Nanobody variants against an Activator of Hsp90 ATPase homologue 1/2-like protein

The target is an Activator of Hsp90 ATPase homologue 1/2-like C-terminal domain-containing protein from Bacteroidota.

Target sequence: MKPGNLVATVLVGSPLDIVWKNWITPEDIKKWNIPFDNWCCPVVENEVKEGGRFFFRMETKDGREGFDHKGKYDEVIPLQYIKYTQDDGRKSVIEFQQIDRNTIVRESFEPEKLVPDEVQQEFCQSVLQRFKTYVEEKDEIAEQIKSG

Starting nanobody, numbered sequentially along the chain: QVQLVESGGGSVQAGGSLRLSCAASGSIGSNYFVGWFRQAPGKEREGVAALNTGRGKAYYANSVKGRFTVSLDNAKNTVYLQMNSLKPEDTALYYCAASDSEFPRNFFKGYAHYWGQGTQVTVSA

A model of the two together, with the target as the first chain:
């Protein structure tokens, strides 16, 4: 972990392979990469490999406000970690670790200078929490279908 | 439209307290965020505190968290900044601001829609 980075962590009640697939798949990202209830993520382009680029658009459902999250993957080790650099030069690491039947997802990122740490930490943690909820609800539905 | 006028600035010794007020000419509570910026001589204007008017959640610059409190009195259309345990580095011109962006990052990046003229706070050692 780089000194001065902010960290957000979530424990997802699903196996690592399921968590990884939902993290990288554009159609899943469109559903969980939403910072607030009245927002959506209508555009996701995600080339998950070293040198690949990503582009996620997040915006309000009425389109009045939004922003882009975009950059380049520096290193991708499937089921272990992703390192990326945003177009503004800030670096991030996403780590995946399976513990029993669950997965820890940990994101460590360089903060923006003029934005309070708590604003950035809260934003990242909120998105991770939505990811957790999305994966767990999807996994529960899948288990119910198998059982029925 | 909203016009914002700050008051309550002044001089205080380190460790002291001040309360800034920002009177609004319109319904400031209808803005998504209200809060405060400051600018010291030779430095960029920086966000100090922001209050989400709907949820009541407040956000603070790293340097002031735990010492400053932002609040809003909707009945008086007035935003407050209570500043405790003041330090010489808090010396600056303080501005009231309001924004229609629901994203607190945008507030702190300076994308506020309404600005006051500023009130001076000076903290001596």
């Amino acid at each position: 972990m780089k000194p001065g980075n902010l960290v957000a962590t979530v424990l997802v009640g699903s196996p690592l392979d399921i968590v990884w697939k939902n993290w990288i798949t554009p159609e899943d990202i469109k559903k969980w990469n939403i910072p607030f209830d009245n927002w959506c993520c209508p555009v996701v382009e995600n080339e998950v490999k070293e040198g690949g680029r990503f582009f996620f658009r997040m915006e309000t459902k009425d389109g009045r406000e939004g922003f882009d999250h975009k950059g380049k993957y520096d290193e991708v080790i499937p089921l272990q970690y992703i390192k990326y650099t945003q177009d503004d030069g800030r670096k991030s690491v996403i780590e995946f670790q399976q513990i029993d039947r669950n997965t820890i997802v940990r994101e460590s990122f360089e903060p923006e200078k003029l934005v309070p740490d708590e604003v950035q930490q809260e934003f990242c943690q909120s998105v991770l929490q939505r990811f957790k909820t999305y994966v767990e609800e999807k996994d529960e539905i899948a288990e119910q279908i198998k059982s029925g | 439209q909203v016009q914002l006028v700050e008051s309550g600035g002044g001089s205080v010794q380190a460790g002291g307290s001040l309360r800034l007020s920002c009177a609004a000419s319109g319904s400031i509570g209808s803005n998504y965020f209200v809060g405060w910026f400051r600018q010291a001589p030779g430095k960029e204007r920086e966000g100090v505190a922001a209050l989400n008017t709907g949820r009541g959640k407040a956000y603070y610059a790293n340097s002031v968290k735990g010492r400053f409190t932002v609040s809003l009195d909707n009945a008086k259309n007035t935003v407050y900044l209570q500043m405790n345990s003041l330090k010489p580095e808090d010396t600056a011109l303080y501005y009231c601001a309001a924004s229609d962006s629901e994203f607190p990052r945008n507030f702190f990046k300076g994308y506020a829609h309404y600005w006051g003229q500023g009130t001076q706070v000076t903290v001596s050692a």

All structures and effects on binding come from computation, and none has been measured.

(1) The first design combines p.Phe108Ile and p.Lys109Trp in the binder's CDR3. In the starting parent, Phe108 rests on target Pro116 and Val119, while Lys109 forms a salt bridge with target Glu112 and touches Val115. Predicted affinity decreases sharply. The variant cannot be placed reliably on the target, so its contacts are unknown. Losing the charge pair, the aromatic ring or both could be responsible.

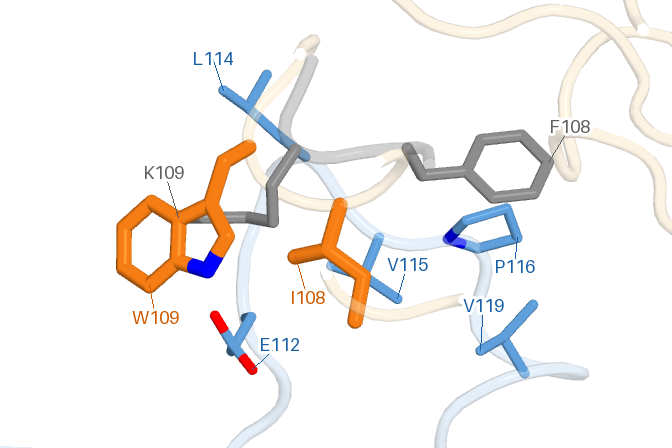
Swaps p.Phe108Ile and p.Lys109Trp, laid onto the parent's pose near target Glu112, Val115, Pro116 and Val119, with old side chains gray, new ones orange and target residues blue. In every panel, a dashed line is a polar contact in that particular model; the description keeps to bonds found in a majority of the models.

(2) The swaps p.Arg105Ala and p.Lys109Arg alter two CDR3 residues that each pair with target Glu112 and lie against Val115. This design is a better predicted binder and becomes the parent. Ala105 still touches target Val115, and Arg109 keeps both the salt bridge and the packing. One positive partner may be enough for Glu112, particularly an arginine with its broad guanidinium group, although neither swap is tested alone.

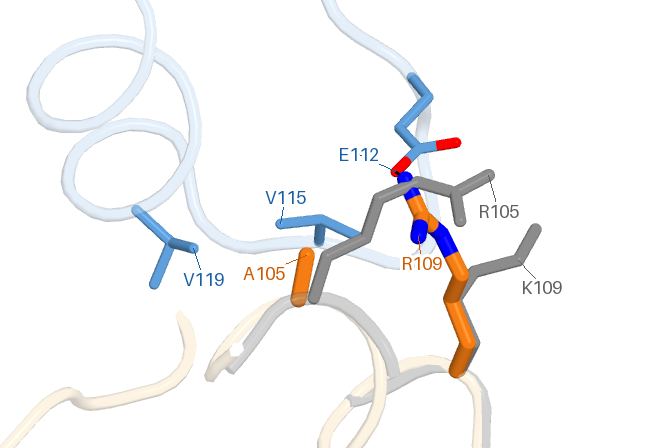
Swaps p.Arg105Ala and p.Lys109Arg beside target Glu112, Val115 and Val119.

(3) Next, p.Tyr32Lys is paired with p.Phe108Tyr. Tyr32 in CDR1 only grazes target Arg64, whereas Phe108 covers target Val115, Pro116 and Val119. The predicted effect is strongly negative. Lys32 has no stable partner, and Tyr108 no longer reaches Val119. Binder Tyr60, Asn62 and Lys65 lose framework contacts with target Asp117 and Glu118, while binder Lys57 gains a salt bridge to Glu118. The added hydroxyl may suit the nonpolar patch poorly, but the CDR1 swap could also contribute.

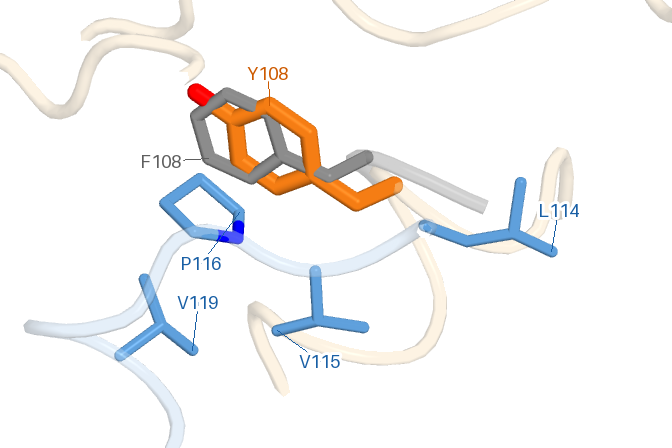
Swap p.Phe108Tyr with target Leu114, Val115, Pro116 and Val119.

(4) Here p.Phe108Tyr accompanies p.Asp100Tyr. The parent's Asp100 makes marginal contact with target Arg64, and Phe108 sits on target Val115, Pro116 and Val119. The pair is expected to hurt binding badly. Tyr100 finds no steady contact, Tyr108 retains all the old ring's partners, and the framework losses and Lys57 bridge of design 3 recur. The shared swap casts suspicion on the hydroxyl at position 108, though the local contacts do not explain the drop.

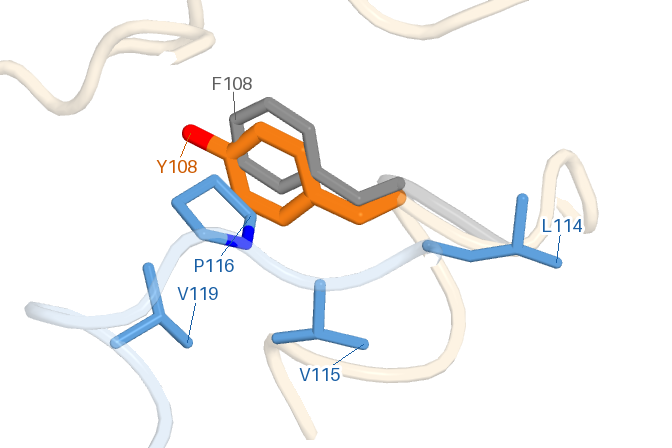
Swap p.Phe108Tyr near target Val115, Pro116 and Val119.

(5) This design carries p.Tyr59Trp and p.Arg109Gln. Tyr59 in CDR2 lies along target Glu118, Val119 and Glu122 and hydrogen-bonds to Glu122; Arg109 pairs with target Glu112 and touches Val115. The result is a much poorer predicted binder. Trp59 keeps the hydrogen bond but stops packing against Glu122, and Gln109 replaces the salt bridge with a neutral hydrogen bond. Weaker attraction to Glu112 and an awkward fit of the larger ring on the target helix are both plausible causes.

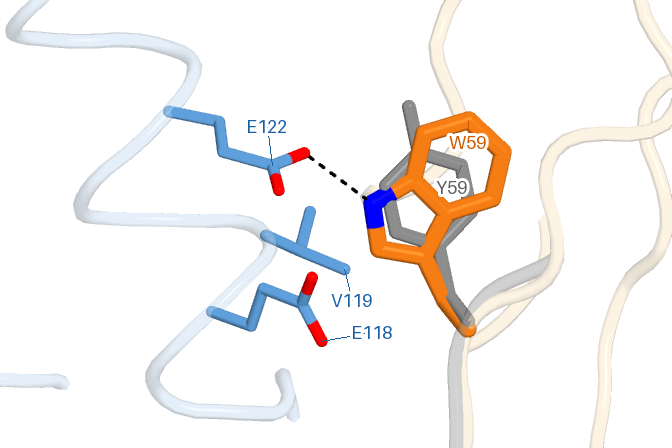
Swap p.Tyr59Trp beside target Glu118, Val119 and Glu122.

(6) The swaps p.Ala105Tyr and p.Phe108Ile address the same patch: Ala105 touches target Val115, and Phe108 touches Val115, Pro116 and Val119. Together they are predicted to diminish binding greatly. Ile108 keeps those partners, and Tyr105 spreads over target Glu112, Val115, Val119, Gln120 and Phe123, while framework contacts with Asp117 and Glu118 disappear. Broader contact need not mean a better fit. The tyrosine may crowd the loop, and branched isoleucine may substitute poorly for a flat ring.

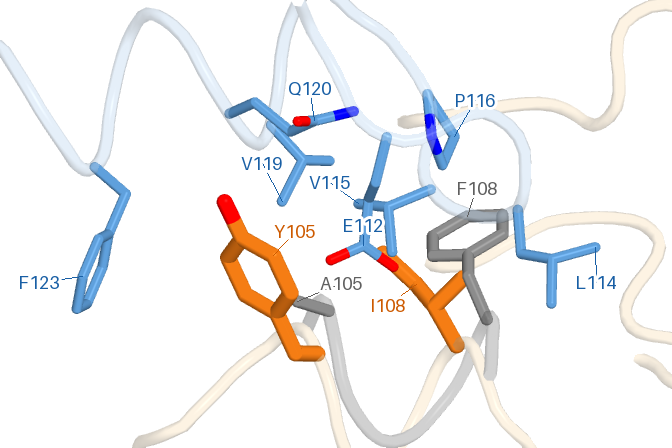
Swaps p.Ala105Tyr and p.Phe108Ile among target Glu112, Val115, Pro116, Val119, Gln120 and Phe123.

(7) With p.Tyr32Trp and p.Phe103Gly, the design changes a residue that brushes target Arg64 and one that nestles among target Phe36, Phe67 and Phe123. Predicted affinity decreases. Neither new residue holds a steady contact. Binder Glu102 loses its hydrogen bond to target Trp39 and gains contact with Thr60, while binder Asp100 forms a salt bridge with target Arg64. These gains probably fail to compensate for leaving the aromatic cluster uncovered.

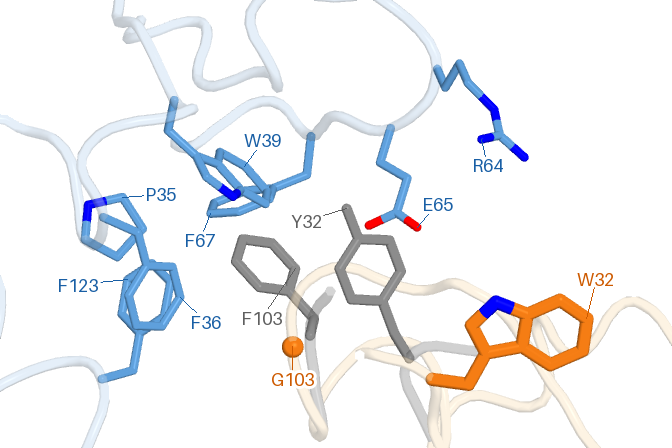
Swaps p.Phe103Gly and p.Tyr32Trp with target Phe36, Trp39, Arg64, Phe67 and Phe123.

(8) The next pair is p.Tyr32Gly and p.Asn106Pro. Tyr32 is at the edge of contact with target Arg64, and Asn106 hydrogen-bonds to target Glu65. A large decrease in predicted affinity follows. Gly32 has no lasting contact, and Pro106 lies against Glu65 but cannot donate a hydrogen bond. Binder Glu102 again loses its bond to target Trp39. Proline may distort CDR3, and glycine may loosen CDR1.

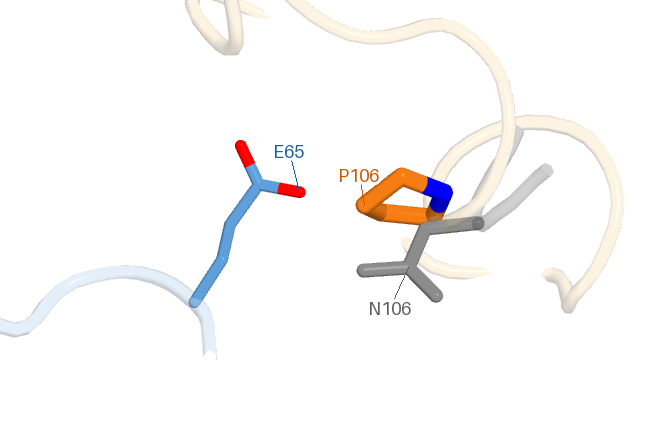
Swap p.Asn106Pro next to target Glu65.

(9) This design introduces p.Phe108Trp and p.Ala112Val. Phe108 contacts target Val115, Pro116 and Val119, while binder Ala112 has no steady target partner. Predicted affinity increases, and both swaps pass into the new parent. Trp108 rests on Val115 and Pro116, Val112 stays off the interface, and binder Arg55 gains a salt bridge to target Glu122. The gain comes despite Arg109 approaching the like-charged target Arg90, and despite the same framework losses as in designs 3, 4 and 6, which suggests those contacts are dispensable. The broad indole may stack well on the target proline, though Val112 could help indirectly by shaping the loop.

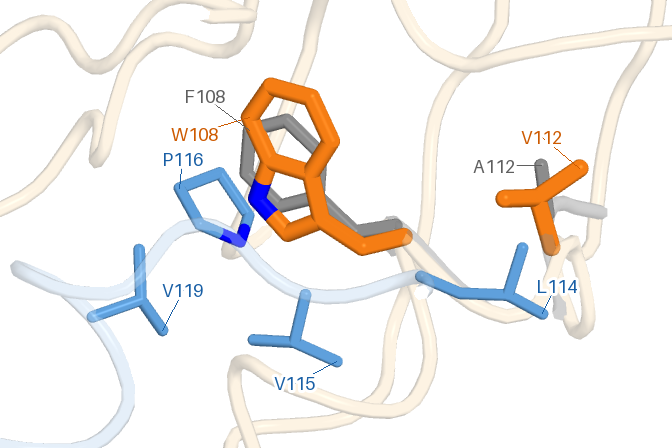
Swaps p.Phe108Trp and p.Ala112Val with target Leu114, Val115, Pro116 and Val119.

(10) The swaps p.Pro104Phe and p.Arg109Tyr replace a proline that touches target Phe36 and Val119 and an arginine that pairs with target Glu112 near Arg90. The predicted effect is negative and large. Phe104 retains only Val119, Tyr109 moves to target Phe123, and binder Phe103 loses its own contact with that residue. The two new rings seem to rearrange the loop's packing while giving up the salt bridge.

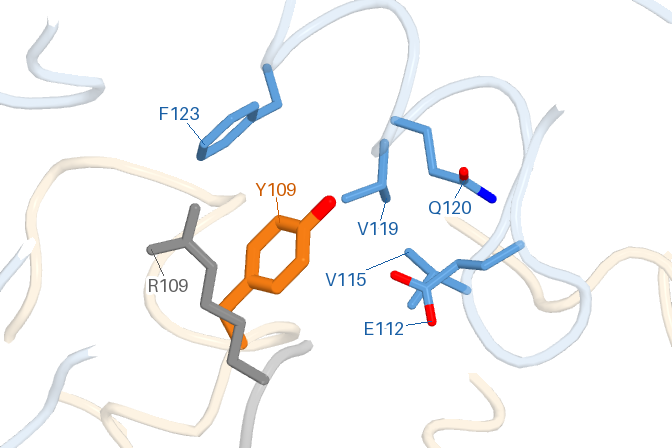
Swap p.Arg109Tyr, with the parent laid onto the new pose, near target Glu112, Val115 and Phe123.

(11) Here p.Tyr32Gly joins p.Tyr59Phe. Tyr32 skims target Arg64, and Tyr59 packs along target Glu118, Val119 and Glu122, with a hydrogen bond to the last. The design is a far poorer predicted binder. Phe59 preserves the packing but lacks the hydroxyl for that bond. Gly32 makes no stable contact, and binder Asp100 pairs with Arg64. The missing hydrogen bond is a likely cost, although an effect of glycine on CDR1 cannot be excluded.

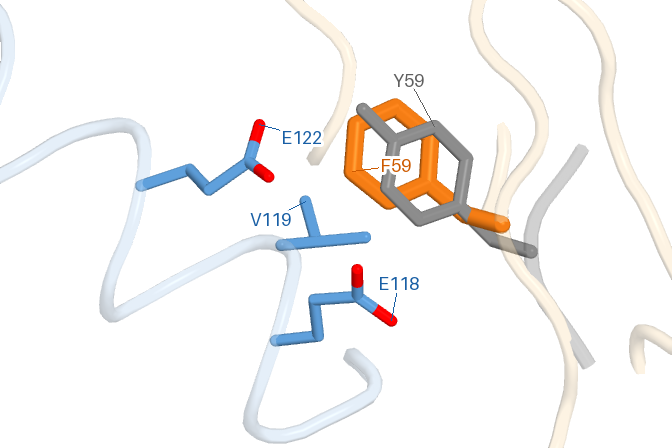
Swap p.Tyr59Phe against target Glu118, Val119 and Glu122.

(12) The pair p.Tyr59Arg and p.Ser101Phe alters two hydrogen-bonding residues: Tyr59, which bonds to Glu122 as it lies on the target helix, and Ser101, which bonds to target Glu65. These swaps are expected to hurt severely. No dependable model of the complex emerges, so any explanation is tentative. Phenylalanine cannot reproduce the serine's side-chain bond, and flexible arginine may not replace the tyrosine ring despite the acidic surroundings.

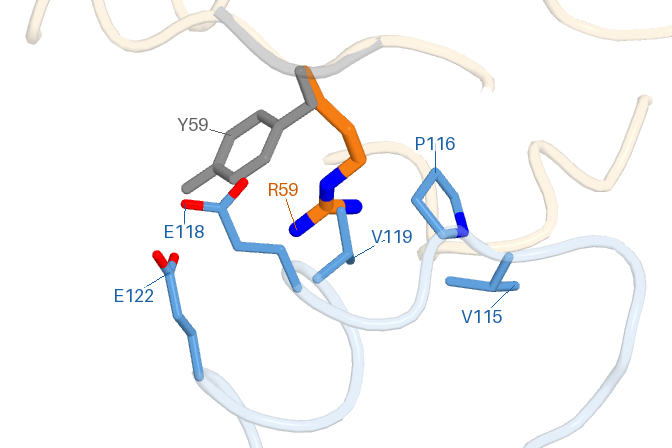
Swap p.Tyr59Arg, laid onto the parent's pose, near target Glu118, Val119 and Glu122.

(13) This design couples p.Tyr59Phe with p.Arg109Met. In the parent, Tyr59 hydrogen-bonds to target Glu122 and packs along its helix, and Arg109 forms the salt bridge to target Glu112. Predicted affinity decreases steeply. Phe59 touches only target Glu118 and Val119, and Met109 lies against Glu112 without complementing its charge. Together with designs 5 and 11, this suggests that these glutamates need well-matched polar partners.

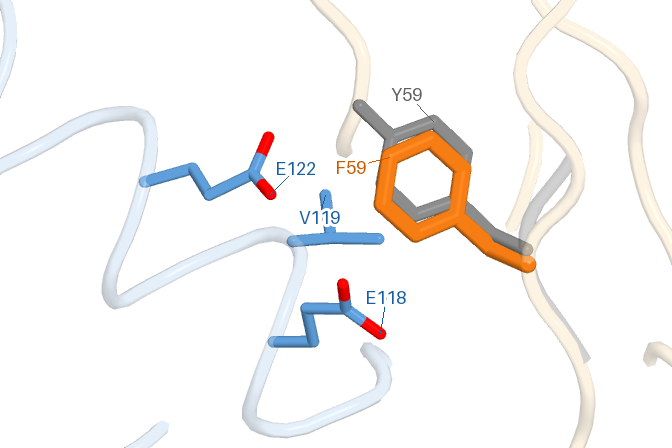
Swap p.Tyr59Phe alongside target Glu118, Val119 and Glu122.

(14) Valine enters at two CDR3 positions through p.Pro104Val and p.Trp108Val. Pro104 contacts target Phe36 and Val119, and Trp108 covers target Val115 and Pro116. The combination is predicted to diminish binding substantially, and the variant's position on the target is uncertain. As in designs 1 and 6, a branched side chain replaces the ring at 108, so lost aromatic surface is a reasonable suspect. Valine at 104 may also disturb the loop.

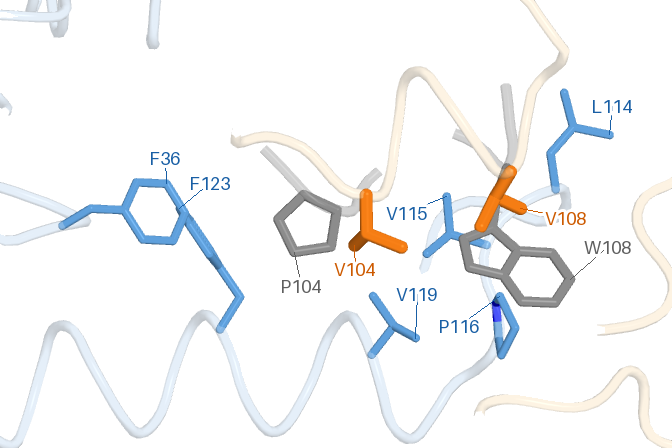
Swaps p.Pro104Val and p.Trp108Val, laid onto the parent's pose, with target Phe36, Val115, Pro116 and Val119.

(15) The adjacent swaps p.Phe103Leu and p.Pro104Ala change a ring that touches target Phe67 and Phe123 and a proline that touches target Phe36 and Val119. They are predicted to boost binding, and both are kept. Leu103 settles against target Trp39 and Phe67, Ala104 only brushes Val119, and binder Glu102 gains a hydrogen bond to target Asn38. Binder Arg55 loses its salt bridge, while Arg109 is no longer close to target Arg90. The smaller residues may let the loop seat more comfortably while keeping a hydrophobic group on the aromatic cluster, but their separate contributions are unknown.

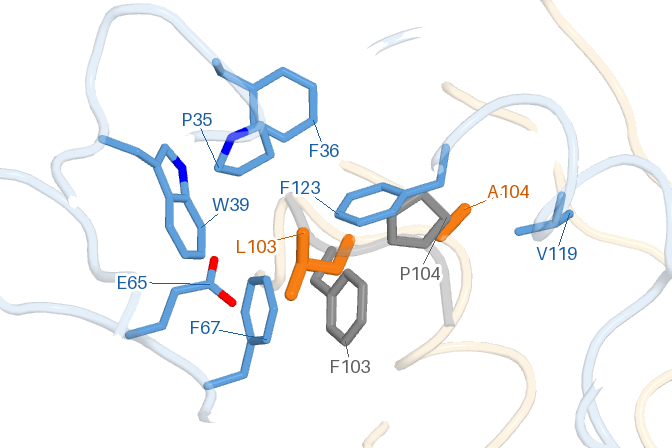
Swaps p.Phe103Leu and p.Pro104Ala among target Phe36, Trp39, Phe67, Val119 and Phe123.

Design 15 is the best overall. It is a far better predicted binder than the starting nanobody, and its interface is modelled with confidence. It carries p.Phe103Leu, p.Pro104Ala, p.Arg105Ala, p.Phe108Trp, p.Lys109Arg and p.Ala112Val.

Final sequence: QVQLVESGGGSVQAGGSLRLSCAASGSIGSNYFVGWFRQAPGKEREGVAALNTGRGKAYYANSVKGRFTVSLDNAKNTVYLQMNSLKPEDTALYYCAASDSELAANFWRGYVHYWGQGTQVTVSA

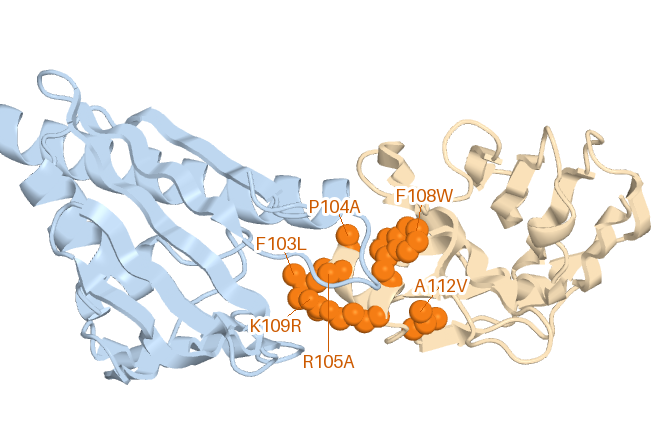
The final complex, with the target pale blue, the binder pale orange and side chains that differ from the start as orange spheres.

The predictions favor a binder that covers the target's nonpolar patches and gives the surrounding glutamates specific partners. Because every design changes two residues, the preferences at single positions remain inferences. For packing, they point to tryptophan at binder position 108 over target Val115 and Pro116, leucine at 103 against target Trp39 and Phe67, and small residues at 104 and 105. On the polar side, they favor a positive residue at 109 for target Glu112 and tyrosine at 59 for target Glu122. The final interface also uses binder Ser101 and Glu102 to engage target Glu65, Glu102 to bond with target Asn38 and Trp39, and binder Lys57 and Lys65 to pair with target Glu118.

The predictions disfavor designs that remove the charge at binder position 109, replace Tyr59, put isoleucine, valine or tyrosine at 108, or add bulk at 104 or 105. Designs with glycine at 103, phenylalanine at 101 or proline at 106 also fare poorly, as do those replacing Tyr32 or Asp100, despite how little these two residues touch the target.